# Antibody design against a DUF3240 domain

A glutamate near the end of a helix stands out on the DUF3240 domain-containing protein from a Spirochaetaceae bacterium: both chains of the starting antibody Fv converge on it. Around it lie more charged helical residues, a proline-bearing loop and a patch of aromatic side chains.

Target: MDVTRTEIIANRALEEDIIERLREHGVPPLYTKVPAVHGAGSSGERHGDHVWPEENVLFLFYTDGAVARTIVDVVRSIKRQYPDTGVKLYQYQVDAIVL

Starting Fv: VH: QVQLQESGPGLVKPSETLSLTCTVSGGSLDPDADTLGWIRQPPGKGLEWIGSILFSGLAFYNPSLKSRVTISVDTSKNQFSLKMNSMTAADTAVYYCARIRLKLRPGRGELTPVFEQYWGQGTLVTVSS VL: QSALTQPPSVSGAPGQRVAISCTGSSANIGEWPYVHWYQQLPRTAPKLLIYGNSKRASGVPDRFSGSQSGTSASLVITGLQPEDEADYFCQSYDLSLRAKVFGTGTKVTVL

Co-folded model of the target and the binder:
């Protein structure tokens, strides 16, 4: 069984947008979220008329290849819309071990 | 502001291919926040999602229709298209295009997601032998 | 046929409360539900009322509210007014069908 692990590290301000866009495109709600992950720097960033929070969120997905491609496309669209905000995405193939 | 308009034939013969175009006009579209969808409604009945497309060309289809449906985008003309093969009387319906927009709105120190949908007026397509 | 079932009709007098149920399954209104509601006035396109279970779309009066429990969702209209006479549809995503699915529709009649 081919399983793709997708990791998204994104500014917390993008959390709801990521979730809503993924839900609109039929990504199964089978993910693990790690809230309140801190990165480099201690002060908020200013982007236009607002301040981005310092905190990041980490999403972990284990899906088939088609869903994994959907996640990549959605996150790319978000990164293009909010280019000043840090968004990182990593993928690799994994084995699902039946216990 | 932003308006969606369906265009295409109102009458299609059985077994032929339906081709519809949705033209988006007025205001700016956001290629990264907007998704266009196609939905149909048989007269006096409920709504059925046909499929959706992103400006990148990535399309999503209702699996019950996927074998005979193609959705495409022409970004140079700000248009999206629906092609449906092998039409039957059961395909008689009002066909709508719709725009789904997800974006963040600035606030005091944080951003709030905004979810918007706009629909075209719909176009009746009759399949008649 | 439809994965989301609604009563065919409900009615109420002006000023009263009506509720519209949307009955689904774990595959469509399950552990992480994401239900939208639409109003369709006669001879018009559907209009979004409620998104994401309970959030009101822009310009929608707060007499419209949405909720979800278990594998069902509900749209409630309080202070019913004559202009609320319309068809109402729920919508979700069905993980088993891999499709957006609409409810069977409910006609609201104002007496």
């Amino acid at each position: 069984m081919d399983v793709t692990r997708t990791e998204i590290i994104a500014n917390r301000a993008l959390e709801e947008d990521i979730i809503e866009r993924l839900r609109e495109h039929g990504v199964p709600p089978l993910y693990t979220k790690v809230p309140a992950v801190h990165g480099a720097g201690s002060s908020g960033e200013r982007h236009g008329d607002h301040v981005w929070p310092e905190e990041n969120v980490l999403f972990l997905f284990y899906t088939d290849g088609a869903v994994a491609r959907t996640i990549v496309d959605v996150v790319r669209s978000i990164k293009r819309q909010y280019p000043d905000t840090g968004v990182k995405l990593y993928q690799y193939q994994v084995d699902a071990i039946v216990l | 502001q932003v308006q969606l308009q369906e265009s295409g034939p109102g009458l299609v013969k059985p077994s032929e291919t339906l081709s519809l175009t949705c033209t988006v006009s007025g205001g700016s579209l956001d290629p990264d926040a907007d998704t266009l969808g196609w939905i149909r409604q048989p007269p006096g009945k409920g709504l059925e999602w046909i499929g959706s497309i992103l400006f990148s060309g990535l399309a999503f289809y209702n699996p019950s229709l996927k074998s005979r449906v193609t959705i495409s985008v022409d970004t140079s003309k700000n248009q999206f298209s629906l092609k449906m093969n092998s039409m039957t009387a059961a395909d008689t319906a009002v066909y709508y295009c719709a725009r789904i927009r997800l974006k963040l709105r600035p606030g005091r120190g944080e951003l709030t997601p905004v979810f918007e949908q706009y629909w075209g007026q719909g176009t009746l397509v009759t399949v008649s032998s | 046929q439809s994965a989301l079932t609604q009563p065919p009709s409900v009615s109420g007098a002006p000023g009263q409360r009506v509720a519209i149920s949307c009955t689904g399954s774990s595959a469509n209104i399950g552990e992480w539900p994401y239900v939208h509601w639409y109003q369709q006035l006669p001879r018009t396109a559907p209009k979004l009322l409620i998104y994401g279970n309970s959030k009101r779309a822009s310009g929608v009066p707060d007499r419209f509210s949405g909720s979800q429990s278990g594998t069902s969702a509900s749209l409630v209209i309080t202070g019913l007014q004559p202009e609320d006479e319309a068809d109402y549809f729920c919508q979700s995503y069905d993980l088993s069908l891999r499709a957006k699915v609409f409810g069977t529709g409910t006609k609201v009649t104002v007496l």

All structures and binding outcomes described here are computer predictions, not measurements. Numbering is sequential along each chain and follows no antibody scheme. Each design is compared with the template, meaning the best design up to that point.

The glutamate is target E24. It forms a salt bridge with light-chain K100 and a hydrogen bond with light-chain H36, while light-chain Y34 and heavy-chain F115 rest against it.

## The heavy chain at the rim of the site

Design 1 carries heavy-chain L104Y in CDR-H3. The leucine lies against target D17 and Y82 and makes a backbone hydrogen bond to Y82. The substitution is expected to hurt binding, and the model can no longer place the antibody with confidence. A long, rigid tyrosine may not fit the space that leucine fills.

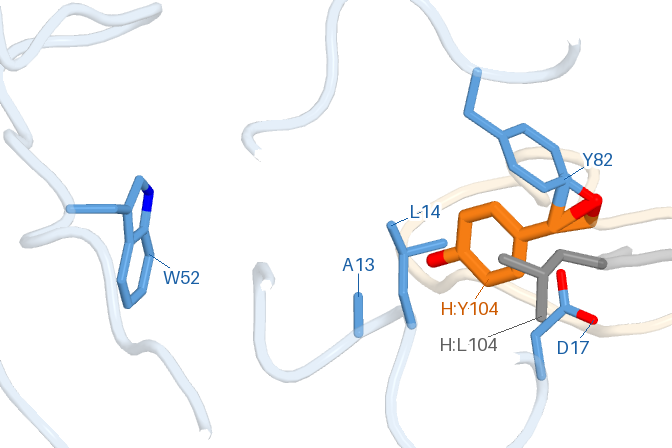
Heavy-chain L104Y among target A13, L14, D17, W52 and Y82, with the old side chain gray, the new one orange and the target's residues blue. Throughout, dashed lines are the polar contacts of just the one model drawn; the discussion ignores those that don't recur across predictions.

Design 2 combines heavy-chain L58N and K103R with light-chain P33I. The leucine contacts target D73, the lysine grazes target R21, Q81 and Y82, and the proline brushes target R23. Together the substitutions are computed to be strongly unfavorable, with no reliable pose. Losing a nonpolar contact or the proline's backbone restraint could be responsible, but the effects cannot be separated.

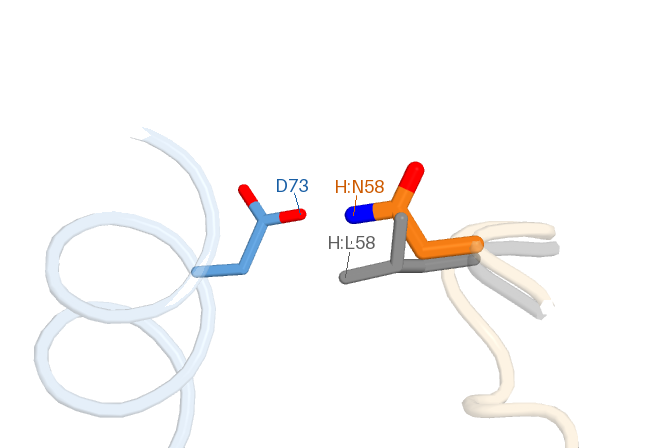
Heavy-chain L58N beside target D73, with the variant laid onto the earlier design's pose.

## CDR-L1 and the target's proline loop

Design 3 makes light-chain W32Y. The tryptophan sits on target P29 and has a backbone hydrogen bond to target R23. This change is expected to help, and the design becomes the template. Tyrosine keeps the hydrogen bond and spreads across target P28, P29 and L30, although light-chain Y34 stops packing against target E20 and light-chain L95 leaves target P29. Aromatic rings stack well on prolines, and the smaller ring probably settles more closely into this loop.

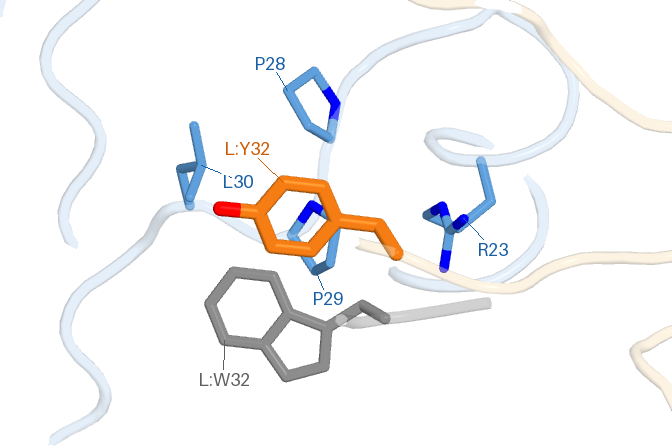
Light-chain W32Y with target R23, P28, P29 and L30.

## Loops surrounding the acidic helix

Design 4 brings together heavy-chain S56Y, L102D and G109R. The serine hydrogen-bonds to target D73. The leucine lies on target E20 and R21, with a backbone hydrogen bond to R21, and the glycine just reaches target D49 and H50. The set is expected to hurt badly and yields no dependable pose. An aspartate near target D17, E20 and E24 plausibly meets repulsion, though the added bulk at the other positions could also matter.

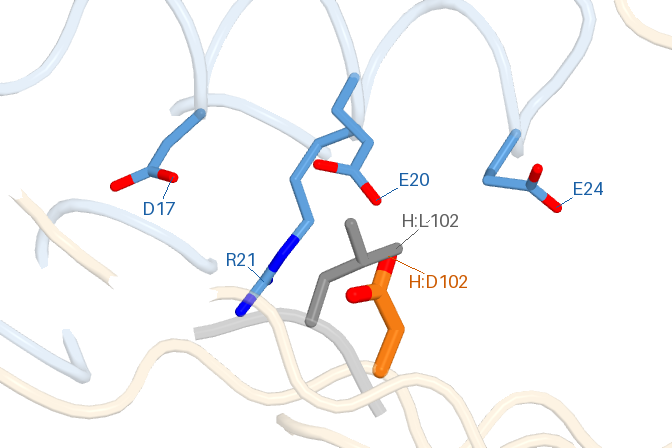
Heavy-chain L102D with target D17, E20, R21 and E24.

In design 5, heavy-chain G109A accompanies light-chain P33T and Y93I. The glycine skims target D49 and H50, the proline skims target R23, and the tyrosine covers target G26. The computed result is highly unfavorable, and the binding position is uncertain. Isoleucine may be a poor replacement for a flat ring over exposed backbone, and replacing glycine or proline may reshape a loop. No single cause is isolated.

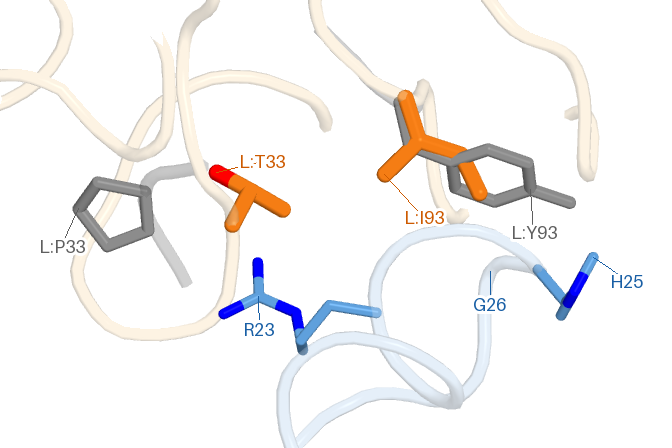
Light-chain Y93I and P33T near target R23, H25 and G26, with the variant laid onto the earlier design's pose.

Design 6 pairs heavy-chain L111Q with light-chain P33Q and H36K. The leucine rests on target H50 and W52, the proline lightly contacts target R23, and the histidine hydrogen-bonds to target E24. This combination is also computed to be very unfavorable, without a trustworthy pose. Lysine complements the charge of target E24 but may not reproduce histidine's geometry. Designs 2, 5 and 6 all replace light-chain P33, which casts suspicion on that change without proving it harmful.

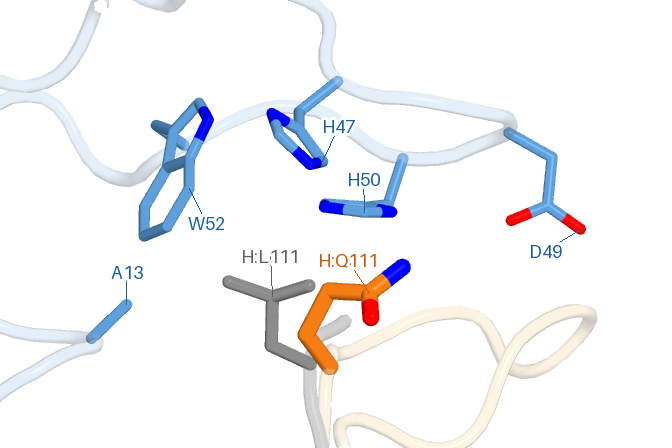
Heavy-chain L111Q near target A13, H47, D49, H50 and W52, with the variant laid onto the earlier design's pose.

Design 7 tests heavy-chain L102F alone, replacing the leucine that lies on target E20 and R21 and bonds to R21 through the backbone. The substitution is computed to be favorable and is carried into the template. Phenylalanine packs against target R21 and E24, and the backbone hydrogen bond now goes to target Q81. Long charged side chains have nonpolar stems, which a broad, uncharged ring probably covers better than leucine does.

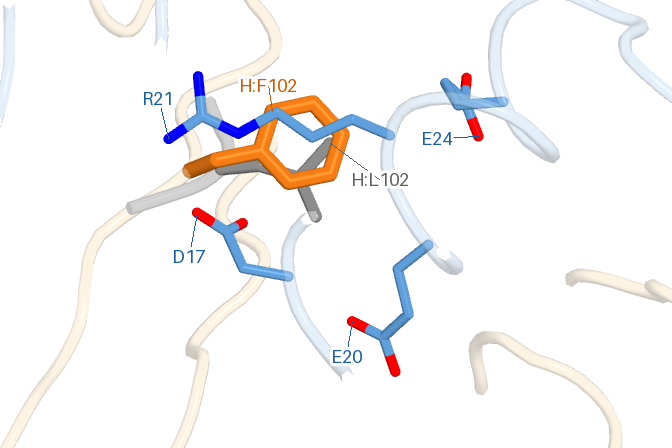
Heavy-chain L102F with target D17, E20, R21 and E24.

## The light chain and its neighbors around E24

Design 8 makes light-chain K100R, at the lysine that forms a salt bridge with target E24. Predicted binding is essentially unchanged, so the template keeps lysine. Arginine preserves the bridge and adds a hydrogen bond to the backbone of target E24, while heavy-chain F102 gains contact with target H25. The positive charge seems to be what matters, and either residue supplies it.

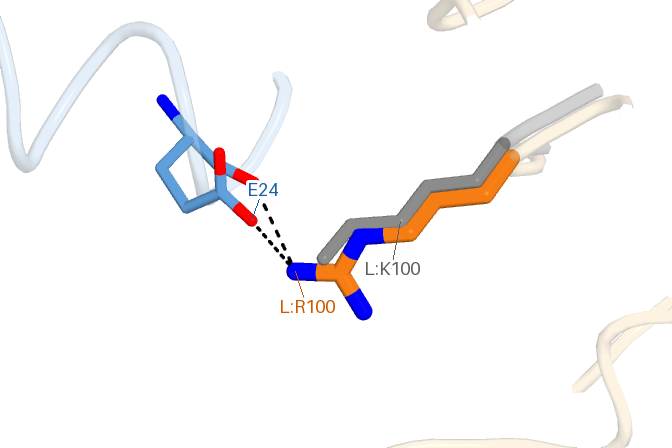
Light-chain K100R beside target E24.

Design 9 combines heavy-chain L111E with light-chain Y32H and Y34D. In the template, the leucine touches target W52. Light-chain Y32 spans target P28, P29 and L30 and has a backbone hydrogen bond to target R23, while light-chain Y34 lies on target R23 and E24.

These substitutions are expected to hurt. The glutamate finds no steady partner, the histidine retains only target P29, and the aspartate keeps target R23 but puts a negative charge near target E24. Heavy-chain F102 also loses its bond to target Q81, and heavy-chain P113 leaves target E16. Reduced packing and charge repulsion probably both contribute.

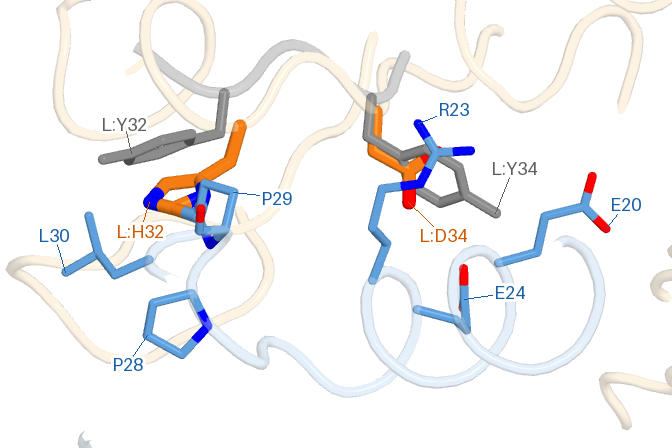
Light-chain Y32H and Y34D with target E20, R23, E24, P28, P29 and L30.

Design 10 applies the reversions heavy-chain F102L and light-chain Y32W, along with light-chain S54N. The phenylalanine contacts target R21, E24 and Q81, the tyrosine contacts target R23 and P28 through L30, and the serine has no steady partner. The outcome is computed to be unfavorable.

Leucine returns to target E20 and R21, tryptophan holds only target P29 and L30, and asparagine makes no lasting contact. Light-chain Y34 gains packing and a hydrogen bond with target E20, evidently not enough to compensate. The reversions are the likely cause, in agreement with designs 3 and 7.

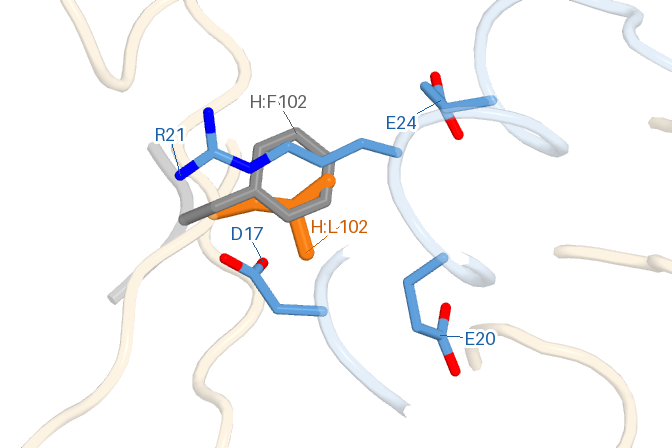
Heavy-chain F102L with target D17, E20, R21 and E24.

## Heavy-chain contacts across the site

Design 11 makes heavy-chain L58I in CDR-H2, where the leucine rests on target T70 and D73. The exchange is computed to be neutral and is not kept. Isoleucine contacts target R69 and D73, and light-chain Y34 stops packing on target E24. This surface appears to accept either branched nonpolar shape.

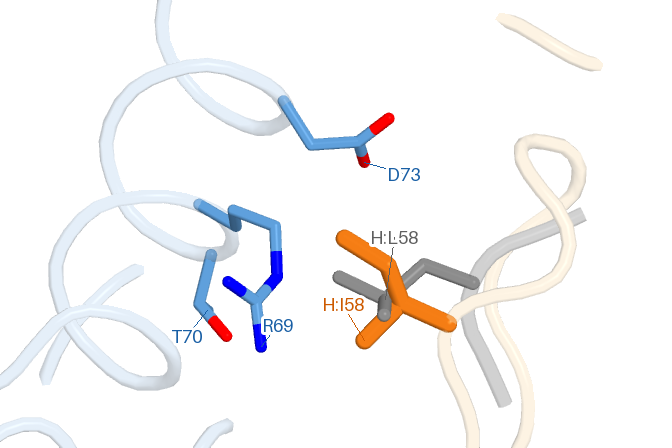
Heavy-chain L58I with target R69, T70 and D73.

Design 12 places heavy-chain L111K at the leucine touching target W52. Little difference in binding is expected, and the template stands. Lysine leaves the tryptophan and only grazes target A13, which suggests that leucine's contact contributes little. The leucine's loss alone is therefore an unlikely explanation for designs 6 and 9.

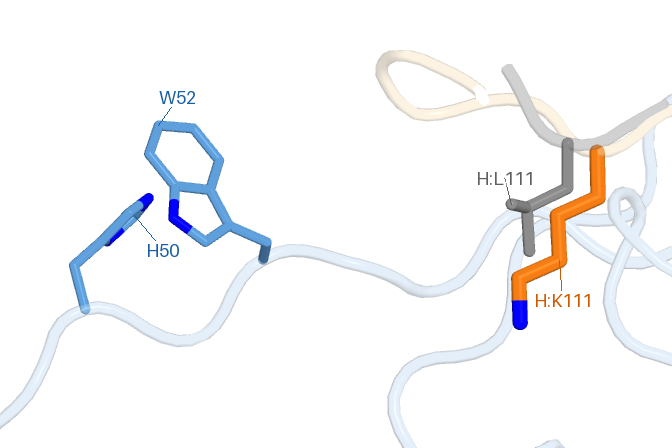
Heavy-chain L111K near target H50 and W52.

Design 13 carries heavy-chain F115H, replacing a ring that lies against target E24. The computed effect is negligible, so phenylalanine stays. Histidine hardly reaches the glutamate. Elsewhere, light-chain Y34 gains packing on target E20 and light-chain R98 loses its salt bridge to target D64. Either the lost contacts are minor or the gain offsets them.

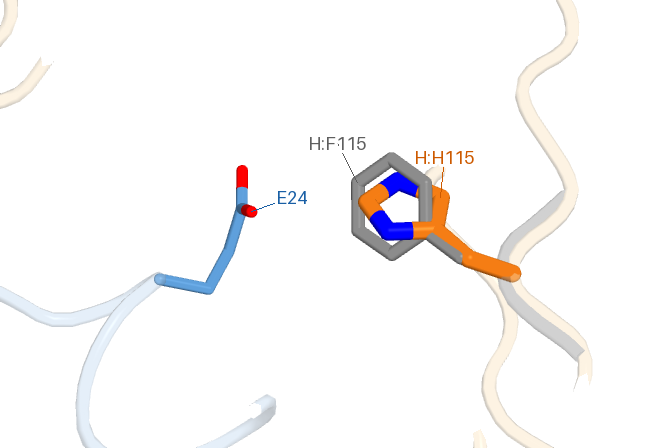
Heavy-chain F115H beside target E24.

Design 14 introduces heavy-chain P31L in CDR-H1, where the proline brushes target S77 and R80. It is expected neither to help nor to hurt, and is set aside. Leucine makes no steady contact, but its surroundings shift. Heavy-chain D32 loses its backbone hydrogen bond to target R21 and its packing and salt bridge with target R80. Meanwhile heavy-chain A33, L54 and F55 meet target S77, D73 and R80, respectively. This edge seems to allow alternative arrangements of similar value.

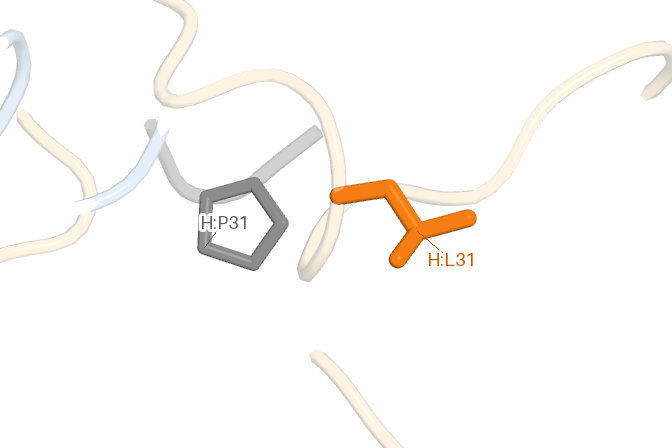
Heavy-chain P31L, with the old binder laid onto the new pose and no target residue close enough to be drawn.

Design 15 makes heavy-chain K103L, at a lysine that only skims target Q81 and Y82. The computed outcome is level with the template, which is retained. Leucine touches the same residues just as lightly, so the charge here is probably unimportant.

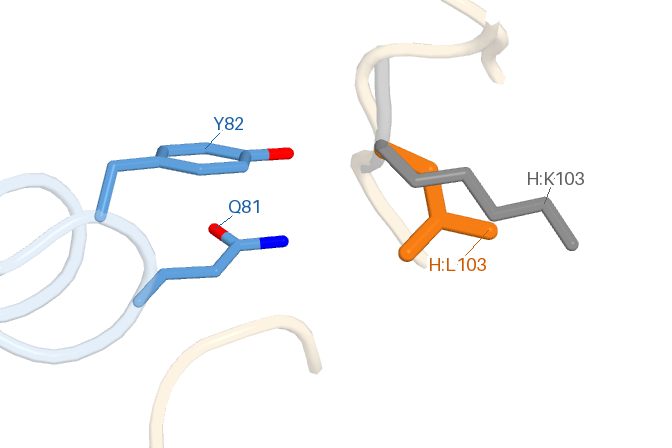
Heavy-chain K103L near target Q81 and Y82.

Design 16 combines heavy-chain K103Y, L111Y and P113L. The lysine grazes target Q81 and Y82, the leucine touches target W52, and the proline sits on target E16. The set is expected to help and becomes the template.

Heavy-chain Y103 remains peripheral, but Y111 packs on target H50 and W52, and L113 extends across target E16, D17 and E20. Light-chain Y34 also gains a hydrogen bond to target E20. Wider coverage of the aromatic patch and the helix is the likely benefit, though no substitution can be credited individually.

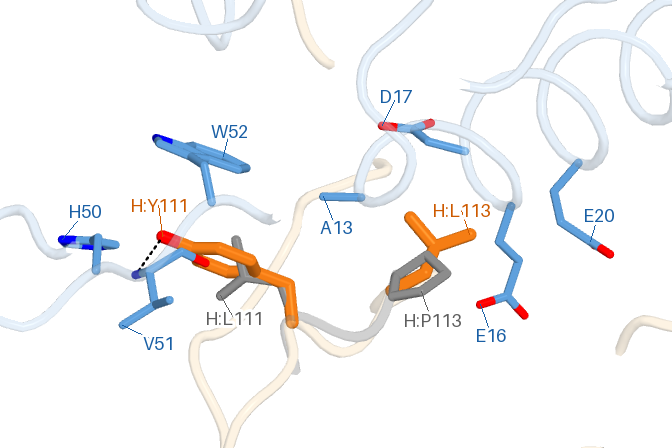
Heavy-chain P113L and L111Y with target A13, E16, D17, E20, H50, V51 and W52.

## The assembled interface

Design 16 is the best overall, carrying light-chain W32Y and heavy-chain L102F, K103Y, L111Y and P113L. Its interface is modelled with confidence, and its predicted binding is far better than that of the starting Fv.

Final Fv: VH: QVQLQESGPGLVKPSETLSLTCTVSGGSLDPDADTLGWIRQPPGKGLEWIGSILFSGLAFYNPSLKSRVTISVDTSKNQFSLKMNSMTAADTAVYYCARIRFYLRPGRGEYTLVFEQYWGQGTLVTVSS VL: QSALTQPPSVSGAPGQRVAISCTGSSANIGEYPYVHWYQQLPRTAPKLLIYGNSKRASGVPDRFSGSQSGTSASLVITGLQPEDEADYFCQSYDLSLRAKVFGTGTKVTVL

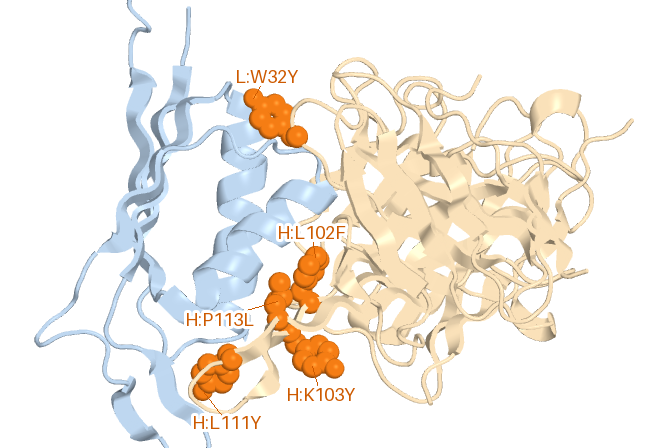
The whole final complex, with the target pale blue, the binder pale orange and side chains that differ from the start as orange spheres.

## What this target asks of a binder

The predictions favor uncharged packing along the acidic helix, with polar partners around it. The firmest preferences are phenylalanine at heavy-chain 102, over target R21 and E24, and tyrosine at light-chain 32, over target P28 through L30. Heavy-chain Y111 on target H50 and W52 and heavy-chain L113 along the helix are supported only as part of a set.

Target E24 is served by lysine or arginine at light-chain 100 and by hydrogen bonds from light-chain Y34 and H36. Light-chain K55, never varied, pairs with target E16 and E20. Heavy-chain 104 prefers leucine to tyrosine, and heavy-chain 58 accepts leucine or isoleucine. Heavy-chain 31, 103 and 115 each tolerate the single substitution tested.

The predictions argue against acidic residues facing the helix, as at heavy-chain 102 or light-chain 34, and for caution in replacing light-chain P33, H36 and Y93 or heavy-chain S56 and G109. These warnings all come from combined substitutions, so the cost of each alone remains unknown.